Engineer: The target is a thioesterase superfamily protein from a Euryarchaeota archaeon: MRLDHDLVSSVLKTDGFLRSFKLLGSTIKHDSVQIVIELTDNLLRVGSIMNGGAIATIIDFAGGLAVMNDESVLNEVTTNLSIQYISPVSKGPVTVDAKVLKRGKTISFVQIDIHDADHVLCATALGTWFIFR

The starting antibody Fv, numbered sequentially along each chain, is: VH: DVQLQESGPSLVKPSQTLSLTCSVTGDLRIVNILSWIRKFPGNRLEYMGYVSKSGYTYYNPSLKSRISITRDTSKNQYYLDLNSVTTEDTATYYCANDDLDYWGQGTLVTVSA VL: DIVLTQSPATLSVTPGNSVSLSCRASQSVSDFLHWYQQKSHESPRLLIKAATTRMSGIPSRFSGSGSGTDFTLSINSVETEDFGMYFCQQDLKQPYTFGGGTKLEIK

In silico complex, binder last:
Amino acid sequence: MRLDHDLVSSVLKTDGFLRSFKLLGSTIKHDSVQIVIELTDNLLRVGSIMNGGAIATIIDFAGGLAVMNDESVLNEVTTNLSIQYISPVSKGPVTVDAKVLKRGKTISFVQIDIHDADHVLCATALGTWFIFR
Amino acid sequence: DVQLQESGPSLVKPSQTLSLTCSVTGDLRIVNILSWIRKFPGNRLEYMGYVSKSGYTYYNPSLKSRISITRDTSKNQYYLDLNSVTTEDTATYYCANDDLDYWGQGTLVTVSA
Amino acid sequence: DIVLTQSPATLSVTPGNSVSLSCRASQSVSDFLHWYQQKSHESPRLLIKAATTRMSGIPSRFSGSGSGTDFTLSINSVETEDFGMYFCQQDLKQPYTFGGGTKLEIK
Repeated sequence: MRLDHDLVSSVLKTDGFLRSFKLLGSTIKHDSVQIVIELTDNLLRVGSIMNGGAIATIIDFAGGLAVMNDESVLNEVTTNLSIQYISPVSKGPVTVDAKVLKRGKTISFVQIDIHDADHVLCATALGTWFIFR
Repeated sequence: DVQLQESGPSLVKPSQTLSLTCSVTGDLRIVNILSWIRKFPGNRLEYMGYVSKSGYTYYNPSLKSRISITRDTSKNQYYLDLNSVTTEDTATYYCANDDLDYWGQGTLVTVSA
Repeated sequence: DIVLTQSPATLSVTPGNSVSLSCRASQSVSDFLHWYQQKSHESPRLLIKAATTRMSGIPSRFSGSGSGTDFTLSINSVETEDFGMYFCQQDLKQPYTFGGGTKLEIK
């Protein structure tokens, strides 16, 4: 599939779960996807920091996008995510950077990083996706 | 519940910059994005762009580099600047929230020599 | 840009009769199609969100239907306060776009 900003926006808006994320921008390169979201009140937990589940969700989404940005890929499913929650996300916009480490025949490997408005690394993840061609 | 109010000059000369203010009161939690929309004579509506509460912007390509949308969070005010106006920029200008469900009352701006 | 084509441009109706207004998108907008009413000297008023969801305070005589490219706003038993302009608007893809409008007027 060949991604562009409009397709990323469309996928977020049409997904019943992901539509709670407000997309501000995206940059798509061959082996990387960056998305920028607003830190809206519905993403916060008690204590006014971004919910850890919301962080995991946007990580999974961004990693899947990076894998899907390959014309030979029909679909993908997440097989593993390992997330380190390094610092609280208390200030938006939130930047999500997904970088493909390797495009295997059946498994792809992606690193995903989350930065807050001050460019502080707040979360980092490694994940694997099963590829359908 | 939120109230939006547009303000600014009603008459602007060609080649000048059109500058408008949107003031927001009430429940600010439902204004994560502030949009500007204009309605031309003849009832054509155009989405101009937005600024988010964190300062991220989107501009309609039809306005190219003429448009700037900014904000002052300490005043709960949002600003539209449209450069190098012509008579074709004569319209009623509105601000609206995220989902375009709360609109200001609109302000008519006439561009005339 | 996604073009929204509204028809008819003008619809003349006797109060008490029912009408349907059409909005057609140049490409699928899923259910990201919204209906607005605008009376003279007022700002647009959101009537129907996401093709079918009537907003709080909107009379039940208003209903919306459709998905993808073809959408309909129905007004059952038009009342005198319903006369004015009606616009559809899509927010699936930037730039957001509006239809050209349908003027509902007394016959």

Analyst: Every structure and outcome here is a prediction, with no measured affinity behind it.

Engineer: How does VL L92F change binding to the target?

Analyst: It boosts predicted binding, and this variant becomes the parent. Leucine and phenylalanine at this CDR-L3 position both rest against Ser10 in a target helix. The ring may cover that surface better, but the contacts show no clear difference.

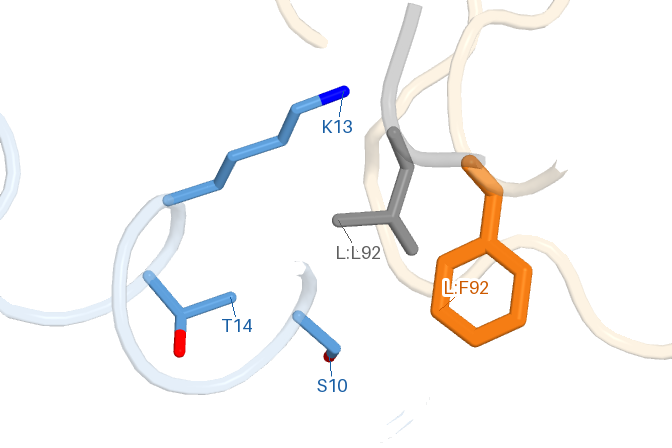
VL L92F near target Ser10, Lys13 and Thr14, with the old side chain gray, the new one orange and target residues blue. Throughout, dashed lines are the polar contacts of just the one model drawn; some don't hold up in repeat predictions, and the text doesn't count them.

Engineer: Can VL F32V+F92I be regarded as beneficial?

Analyst: Yes, the predicted gain is large, and both swaps carry forward. In CDR-L1, VL Phe32 lies against target Lys13 and Thr14, while valine keeps only Lys13. VL Ile92 still meets target Ser10. Across the interface, VH Arg29 replaces VH Lys53 as the salt-bridge partner of target Asp41, and VH Lys53 hydrogen-bonds to the target's Leu39 backbone. Compact branched side chains may seat the helix better, though neither swap can take the credit alone.

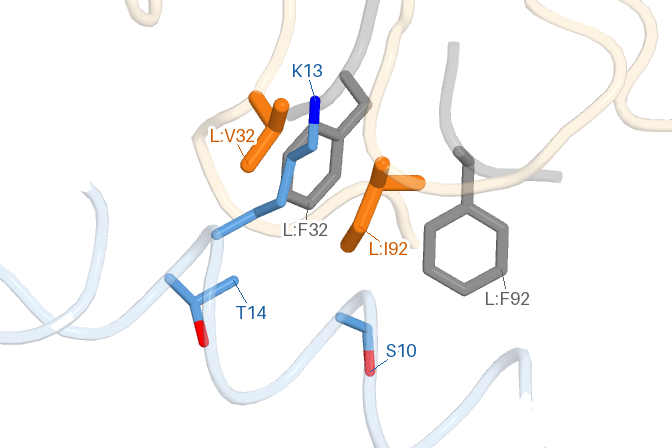
VL F32V+F92I beside target Ser10, Lys13 and Thr14.

Engineer: Is VH S54G+VL D91G a stronger binder than the parent, or a weaker one?

Analyst: Far weaker in prediction, with no reliable pose. In the parent, VH Ser54 in CDR-H2 hydrogen-bonds to target Glu38 and touches Pro93. VL Asp91 holds target Lys13 through a salt bridge and a backbone hydrogen bond. Glycines remove both side chains and may loosen the loops, but their effects can't be separated.

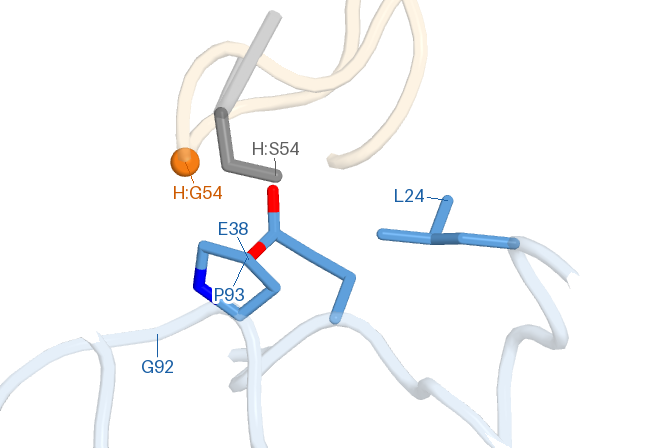
VH S54G near target Leu24, Glu38 and Pro93.

Engineer: What does VL S30N+A50Y do to binding?

Analyst: It improves predicted binding, giving a new parent. VL Ser30 only grazes target Thr14, whereas asparagine packs against it and forms a hydrogen bond. In CDR-L2, VL Ala50 hardly reaches target Arg19, whereas tyrosine lies against it, a pairing that suits an aromatic ring. Either new contact, or both, could account for the gain.

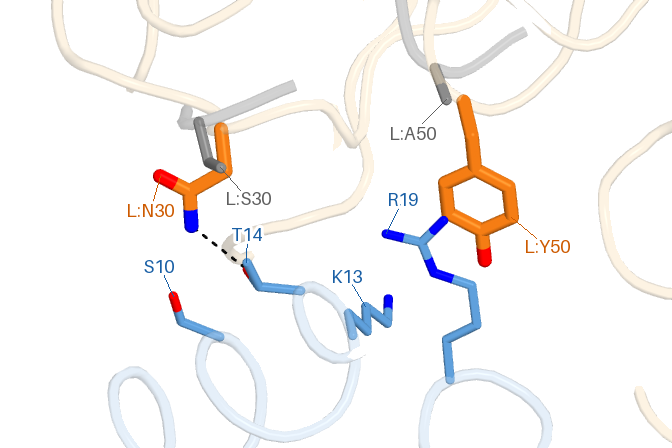
VL S30N+A50Y with target Thr14 and Arg19.

Engineer: Does VH S52K+D98S help engage the target?

Analyst: No, it is predicted to be very detrimental. VH Ser52 hydrogen-bonds to target Glu38, but lysine instead reaches target His5 and the Ser26 backbone. In CDR-H3, VH Asp98 sits against target Lys22, while serine merely brushes Leu23. The pose shifts, taking VH Asn32 off target Thr40 and VH Lys53 off target Glu38 and Leu39. New contacts from VH Arg29 and Asn32 evidently don't compensate.

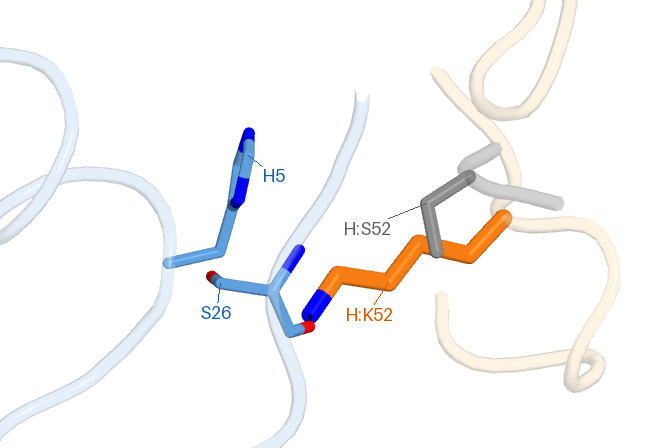
VH S52K near target His5 and Ser26, with the old binder laid onto the new pose.

Engineer: Which better describes VH Y56F+VL I92A, stronger or weaker?

Analyst: Weaker, by prediction. VH Phe56 keeps tyrosine's packing on target Leu24, Val36 and Pro93. VL Ala92 only skims target Asp6 and Ser10, and VL Tyr96 loses its hydrogen bond to target Lys13. That suggests VL position 92 needs more bulk, although the missing tyrosine hydroxyl may also matter.

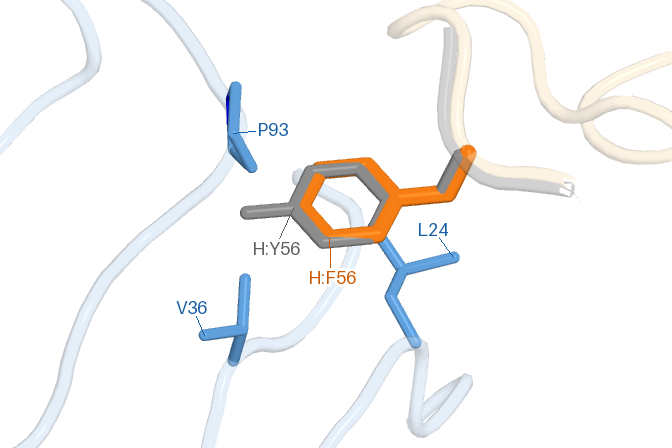
VH Y56F against target Leu24, Val36 and Pro93.

Engineer: How does VH S54D+VL Y50W affect binding?

Analyst: It erodes predicted binding. VH Asp54 still touches target Pro93, but replaces serine's hydrogen bond to target Glu38 with a nearby negative charge. Repulsion is a plausible cost, even though VH Lys53 gains a salt bridge to that glutamate. VL Trp50 lies against target Arg19 as tyrosine does.

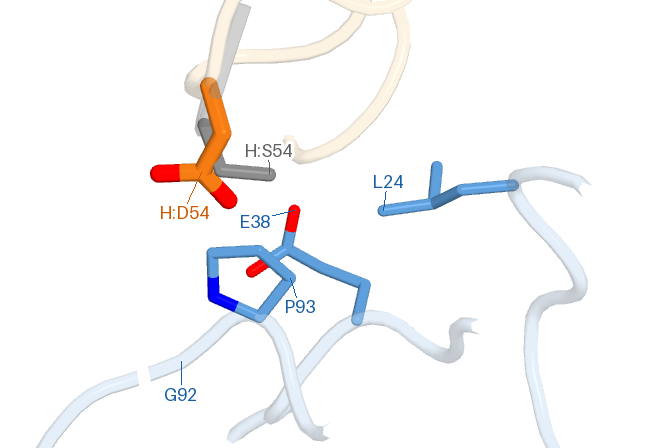
VH S54D near target Leu24, Glu38 and Pro93.

Engineer: Is VH S54D+Y56F beneficial?

Analyst: No, the predicted loss is large. VH Asp54 leaves target Glu38 and Pro93 for Leu24, and VH Phe56 trades target Val36 and Pro93 for Gly25 and Ser26. VH Asn32 moves from target Thr40 to Glu38, and VH Lys53 lets go of target Glu38 and Leu39. The loop may be escaping the like charge, and new hydrogen bonds from VH Tyr50 and Ser52 don't rescue it.

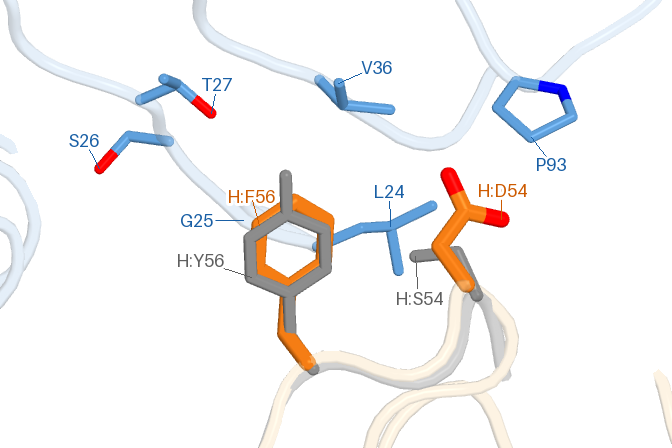
VH S54D+Y56F near target Leu24, Gly25, Ser26, Val36 and Pro93, with the old binder laid onto the new pose.

Engineer: Does VH S52Y make a stronger binder or a weaker one?

Analyst: A much weaker one, as modelled. Tyrosine gives up serine's hydrogen bond to target Glu38, bonding instead to target His5 and lying along Leu23, Leu24 and Gly25. The pose shifts, and VH Asn32 and Lys53 again lose their usual partners. As with lysine, the inference is that a large side chain doesn't fit here, whatever new contacts it finds.

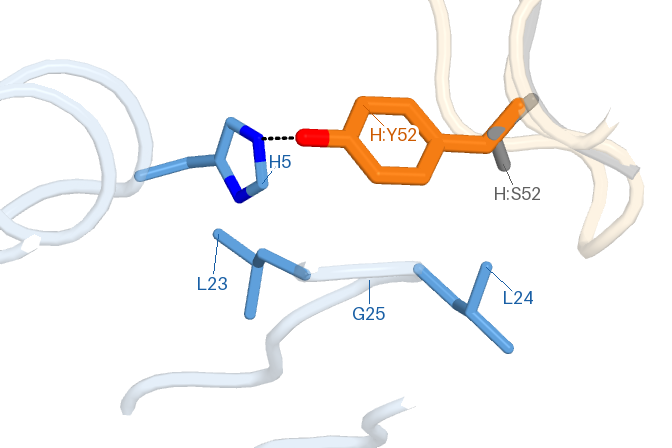
VH S52Y near target His5, Leu23, Leu24 and Gly25, with the old binder laid onto the new pose.

Engineer: What is the effect of VL I92L+Q94L?

Analyst: It leaves predicted binding about as is, so the parent stays. VL Leu92 meets target Ser10 as isoleucine does. VL Gln94 only brushes target His5 and Asp6, and leucine there has no lasting contact. VL Lys93 gains a salt bridge to target Asp6 without any clear net benefit.

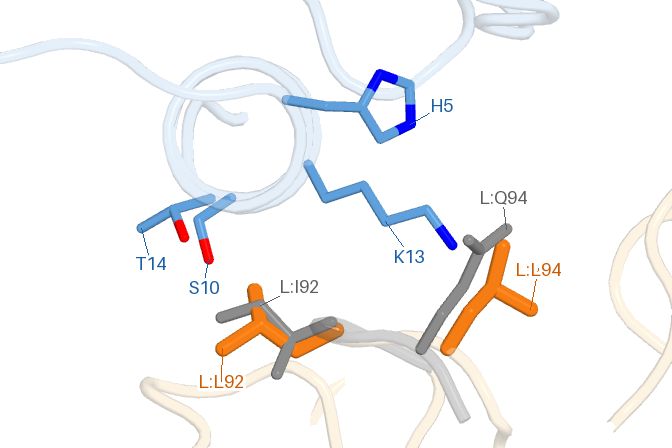
VL I92L+Q94L near target His5, Ser10 and Lys13.

Engineer: Can VL Q94N be counted as helpful?

Analyst: No, it is predicted to be inconsequential and isn't kept. The shorter amide loses the faint touch on target His5 and just grazes Asp6. This position seems too peripheral to matter much.

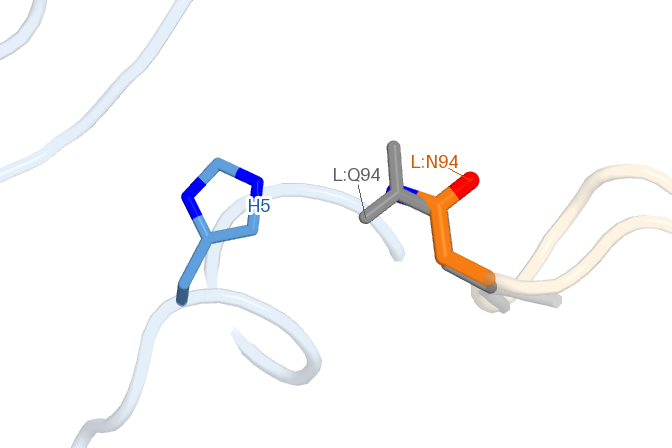
VL Q94N near target His5.

Engineer: Is VH N32H+VL Y50A stronger or weaker than the parent?

Analyst: Far weaker, in prediction. In CDR-H1, VH His32 keeps asparagine's contact with target Thr40 and adds hydrogen bonds to Asp41. However, VH Lys53 loses target Glu38 and Leu39, and VL Ala50 gives up nearly all of the ring's contact with target Arg19. Either loss could outweigh the added bonds.

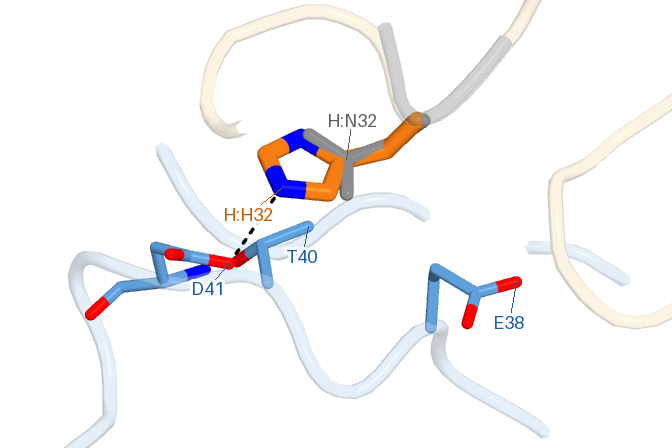
VH N32H near target Glu38, Thr40 and Asp41.

Engineer: How does VH K53H+D99Q alter binding?

Analyst: It sharply erodes predicted binding. VH Lys53 lies along target Glu38 and bonds to the Leu39 backbone, while histidine makes only a hydrogen bond from its own backbone to Glu38. VH Gln99 scarcely reaches target Lys22, where aspartate forms a salt bridge. Both swaps remove a charge that complements the target, so both may contribute.

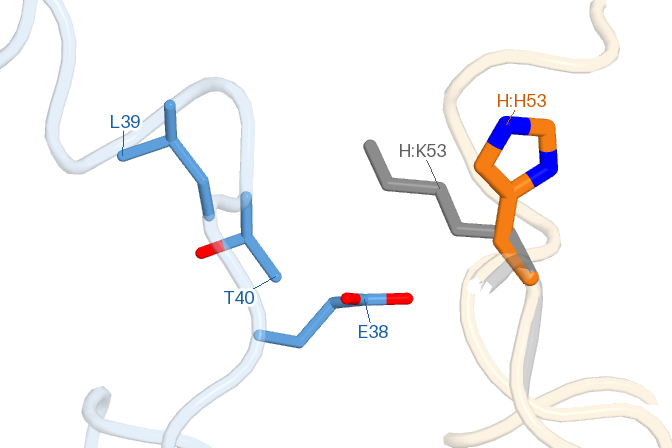
VH K53H near target Glu38, Leu39 and Thr40.

Engineer: Does VH L28T+VL Y50A benefit engagement?

Analyst: No, it is predicted to be detrimental. Neither leucine nor threonine at VH position 28 makes a lasting target contact, while VL Ala50 again falls short of target Arg19. The missing ring is the likelier cause, though an indirect effect on CDR-H1 remains possible.

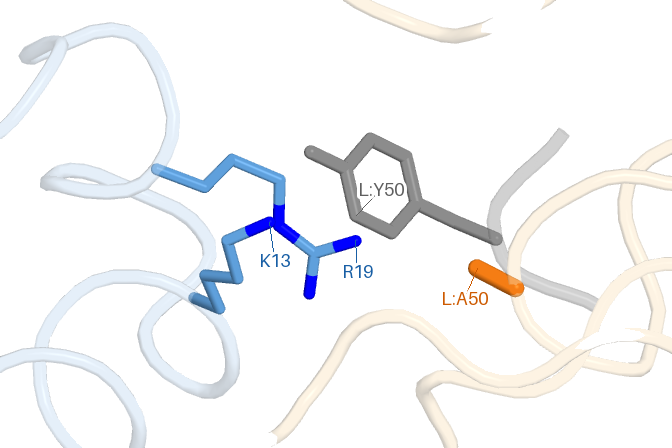
VL Y50A near target Lys13 and Arg19.

Engineer: Is VH S54D by itself stronger or weaker?

Analyst: Weaker, as computed. Aspartate keeps the contact with target Pro93 but again puts like charge beside target Glu38 in place of a hydrogen bond. VH Lys53's new salt bridge to Glu38 doesn't make up for it. This swap alone could therefore explain the loss seen when it accompanies VL Y50W.

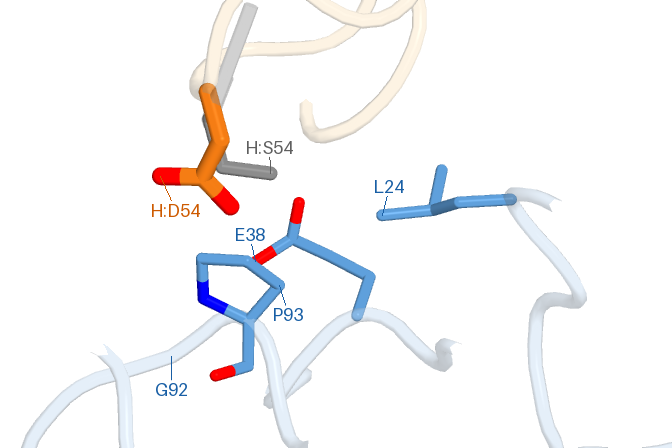
VH S54D near target Leu24, Glu38 and Pro93.

Engineer: What happens to binding with VH S52W+VL I92N?

Analyst: Predicted binding falls steeply, and no dependable pose emerges. The swaps replace the small VH serine that bonds to target Glu38 and the hydrophobic VL isoleucine that covers target Ser10. Crowding by tryptophan would fit the lysine and tyrosine results, but the polar asparagine may share the blame.

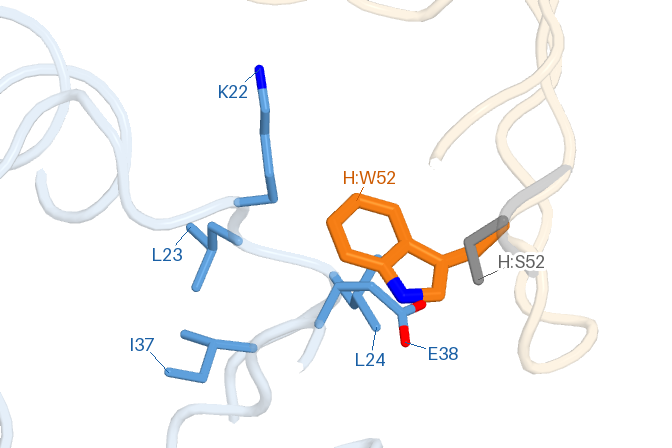
VH S52W near target Lys22, Leu24 and Glu38, with the variant laid onto the parent's pose.

Engineer: Is VH S54P advantageous?

Analyst: No, predicted binding is about equal, and the parent stays. Proline leaves serine's partners, target Glu38 and Pro93, for Leu24. VH Asn32 moves from target Thr40 to Glu38, VH Lys53 releases target Glu38 and Leu39, and VH Tyr50 and Ser52 bond to target His5 and the Leu24 backbone, respectively. Serine's hydrogen bond thus seems replaceable. VH S54D+Y56F rearranges similarly yet fares far worse, so those shifts alone don't explain its loss. Perhaps target Leu24 suits proline better than a charged neighbor.

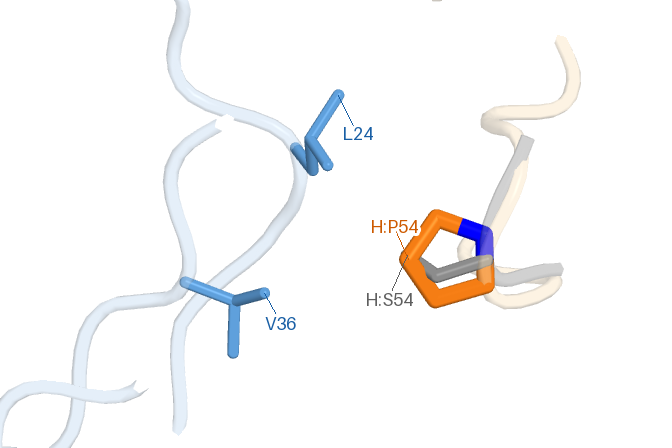
VH S54P near target Leu24 and Val36, with the old binder laid onto the new pose.

Engineer: Which design is best overall?

Analyst: The one carrying VL S30N+F32V+A50Y+L92I, with VH unchanged. It has a confidently modelled interface and is predicted to bind far better than the start.

Its sequence is: VH: DVQLQESGPSLVKPSQTLSLTCSVTGDLRIVNILSWIRKFPGNRLEYMGYVSKSGYTYYNPSLKSRISITRDTSKNQYYLDLNSVTTEDTATYYCANDDLDYWGQGTLVTVSA VL: DIVLTQSPATLSVTPGNSVSLSCRASQSVNDVLHWYQQKSHESPRLLIKYATTRMSGIPSRFSGSGSGTDFTLSINSVETEDFGMYFCQQDIKQPYTFGGGTKLEIK

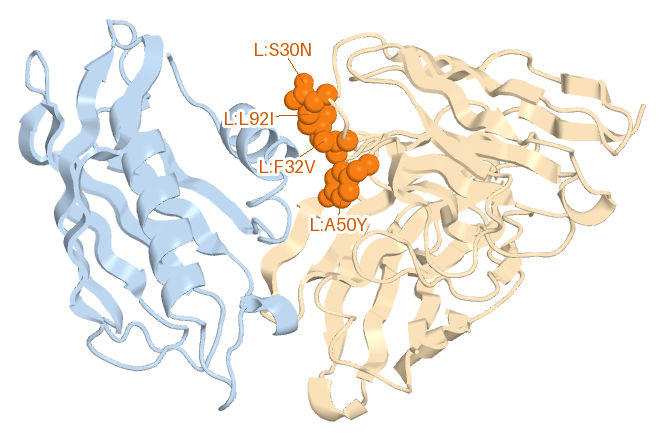
The final complex, with the target pale blue, the binder pale orange and side chains that differ from the start as orange spheres.

Engineer: What does this target want from a binder?

Analyst: On VL, the predictions favor branched hydrophobic side chains against the target helix, with Val32 on target Lys13 and Ile92 on target Ser10. They also favor an amide at VL 30 for target Thr14 and an aromatic ring at VL 50 for target Arg19, though each of these pairs arrives together. Complementary charges surround them: VL Asp91 meets target Lys13, VL Asp31 meets target Arg19, and VH Asp98 and Asp99 meet target Lys22.

On VH, they favor keeping a small Ser52 and a long, positive Lys53 by target Glu38, serine or proline at 54, Asn32 on target Thr40, and Tyr56 over target Leu24, Val36 and Pro93. The clearest things to avoid are bulk at VH 52 and negative charge at VH 54. Variants that cut VL 50 or 92 to alanine, or remove the charges facing the target's lysines, also fare worse, though always alongside another swap.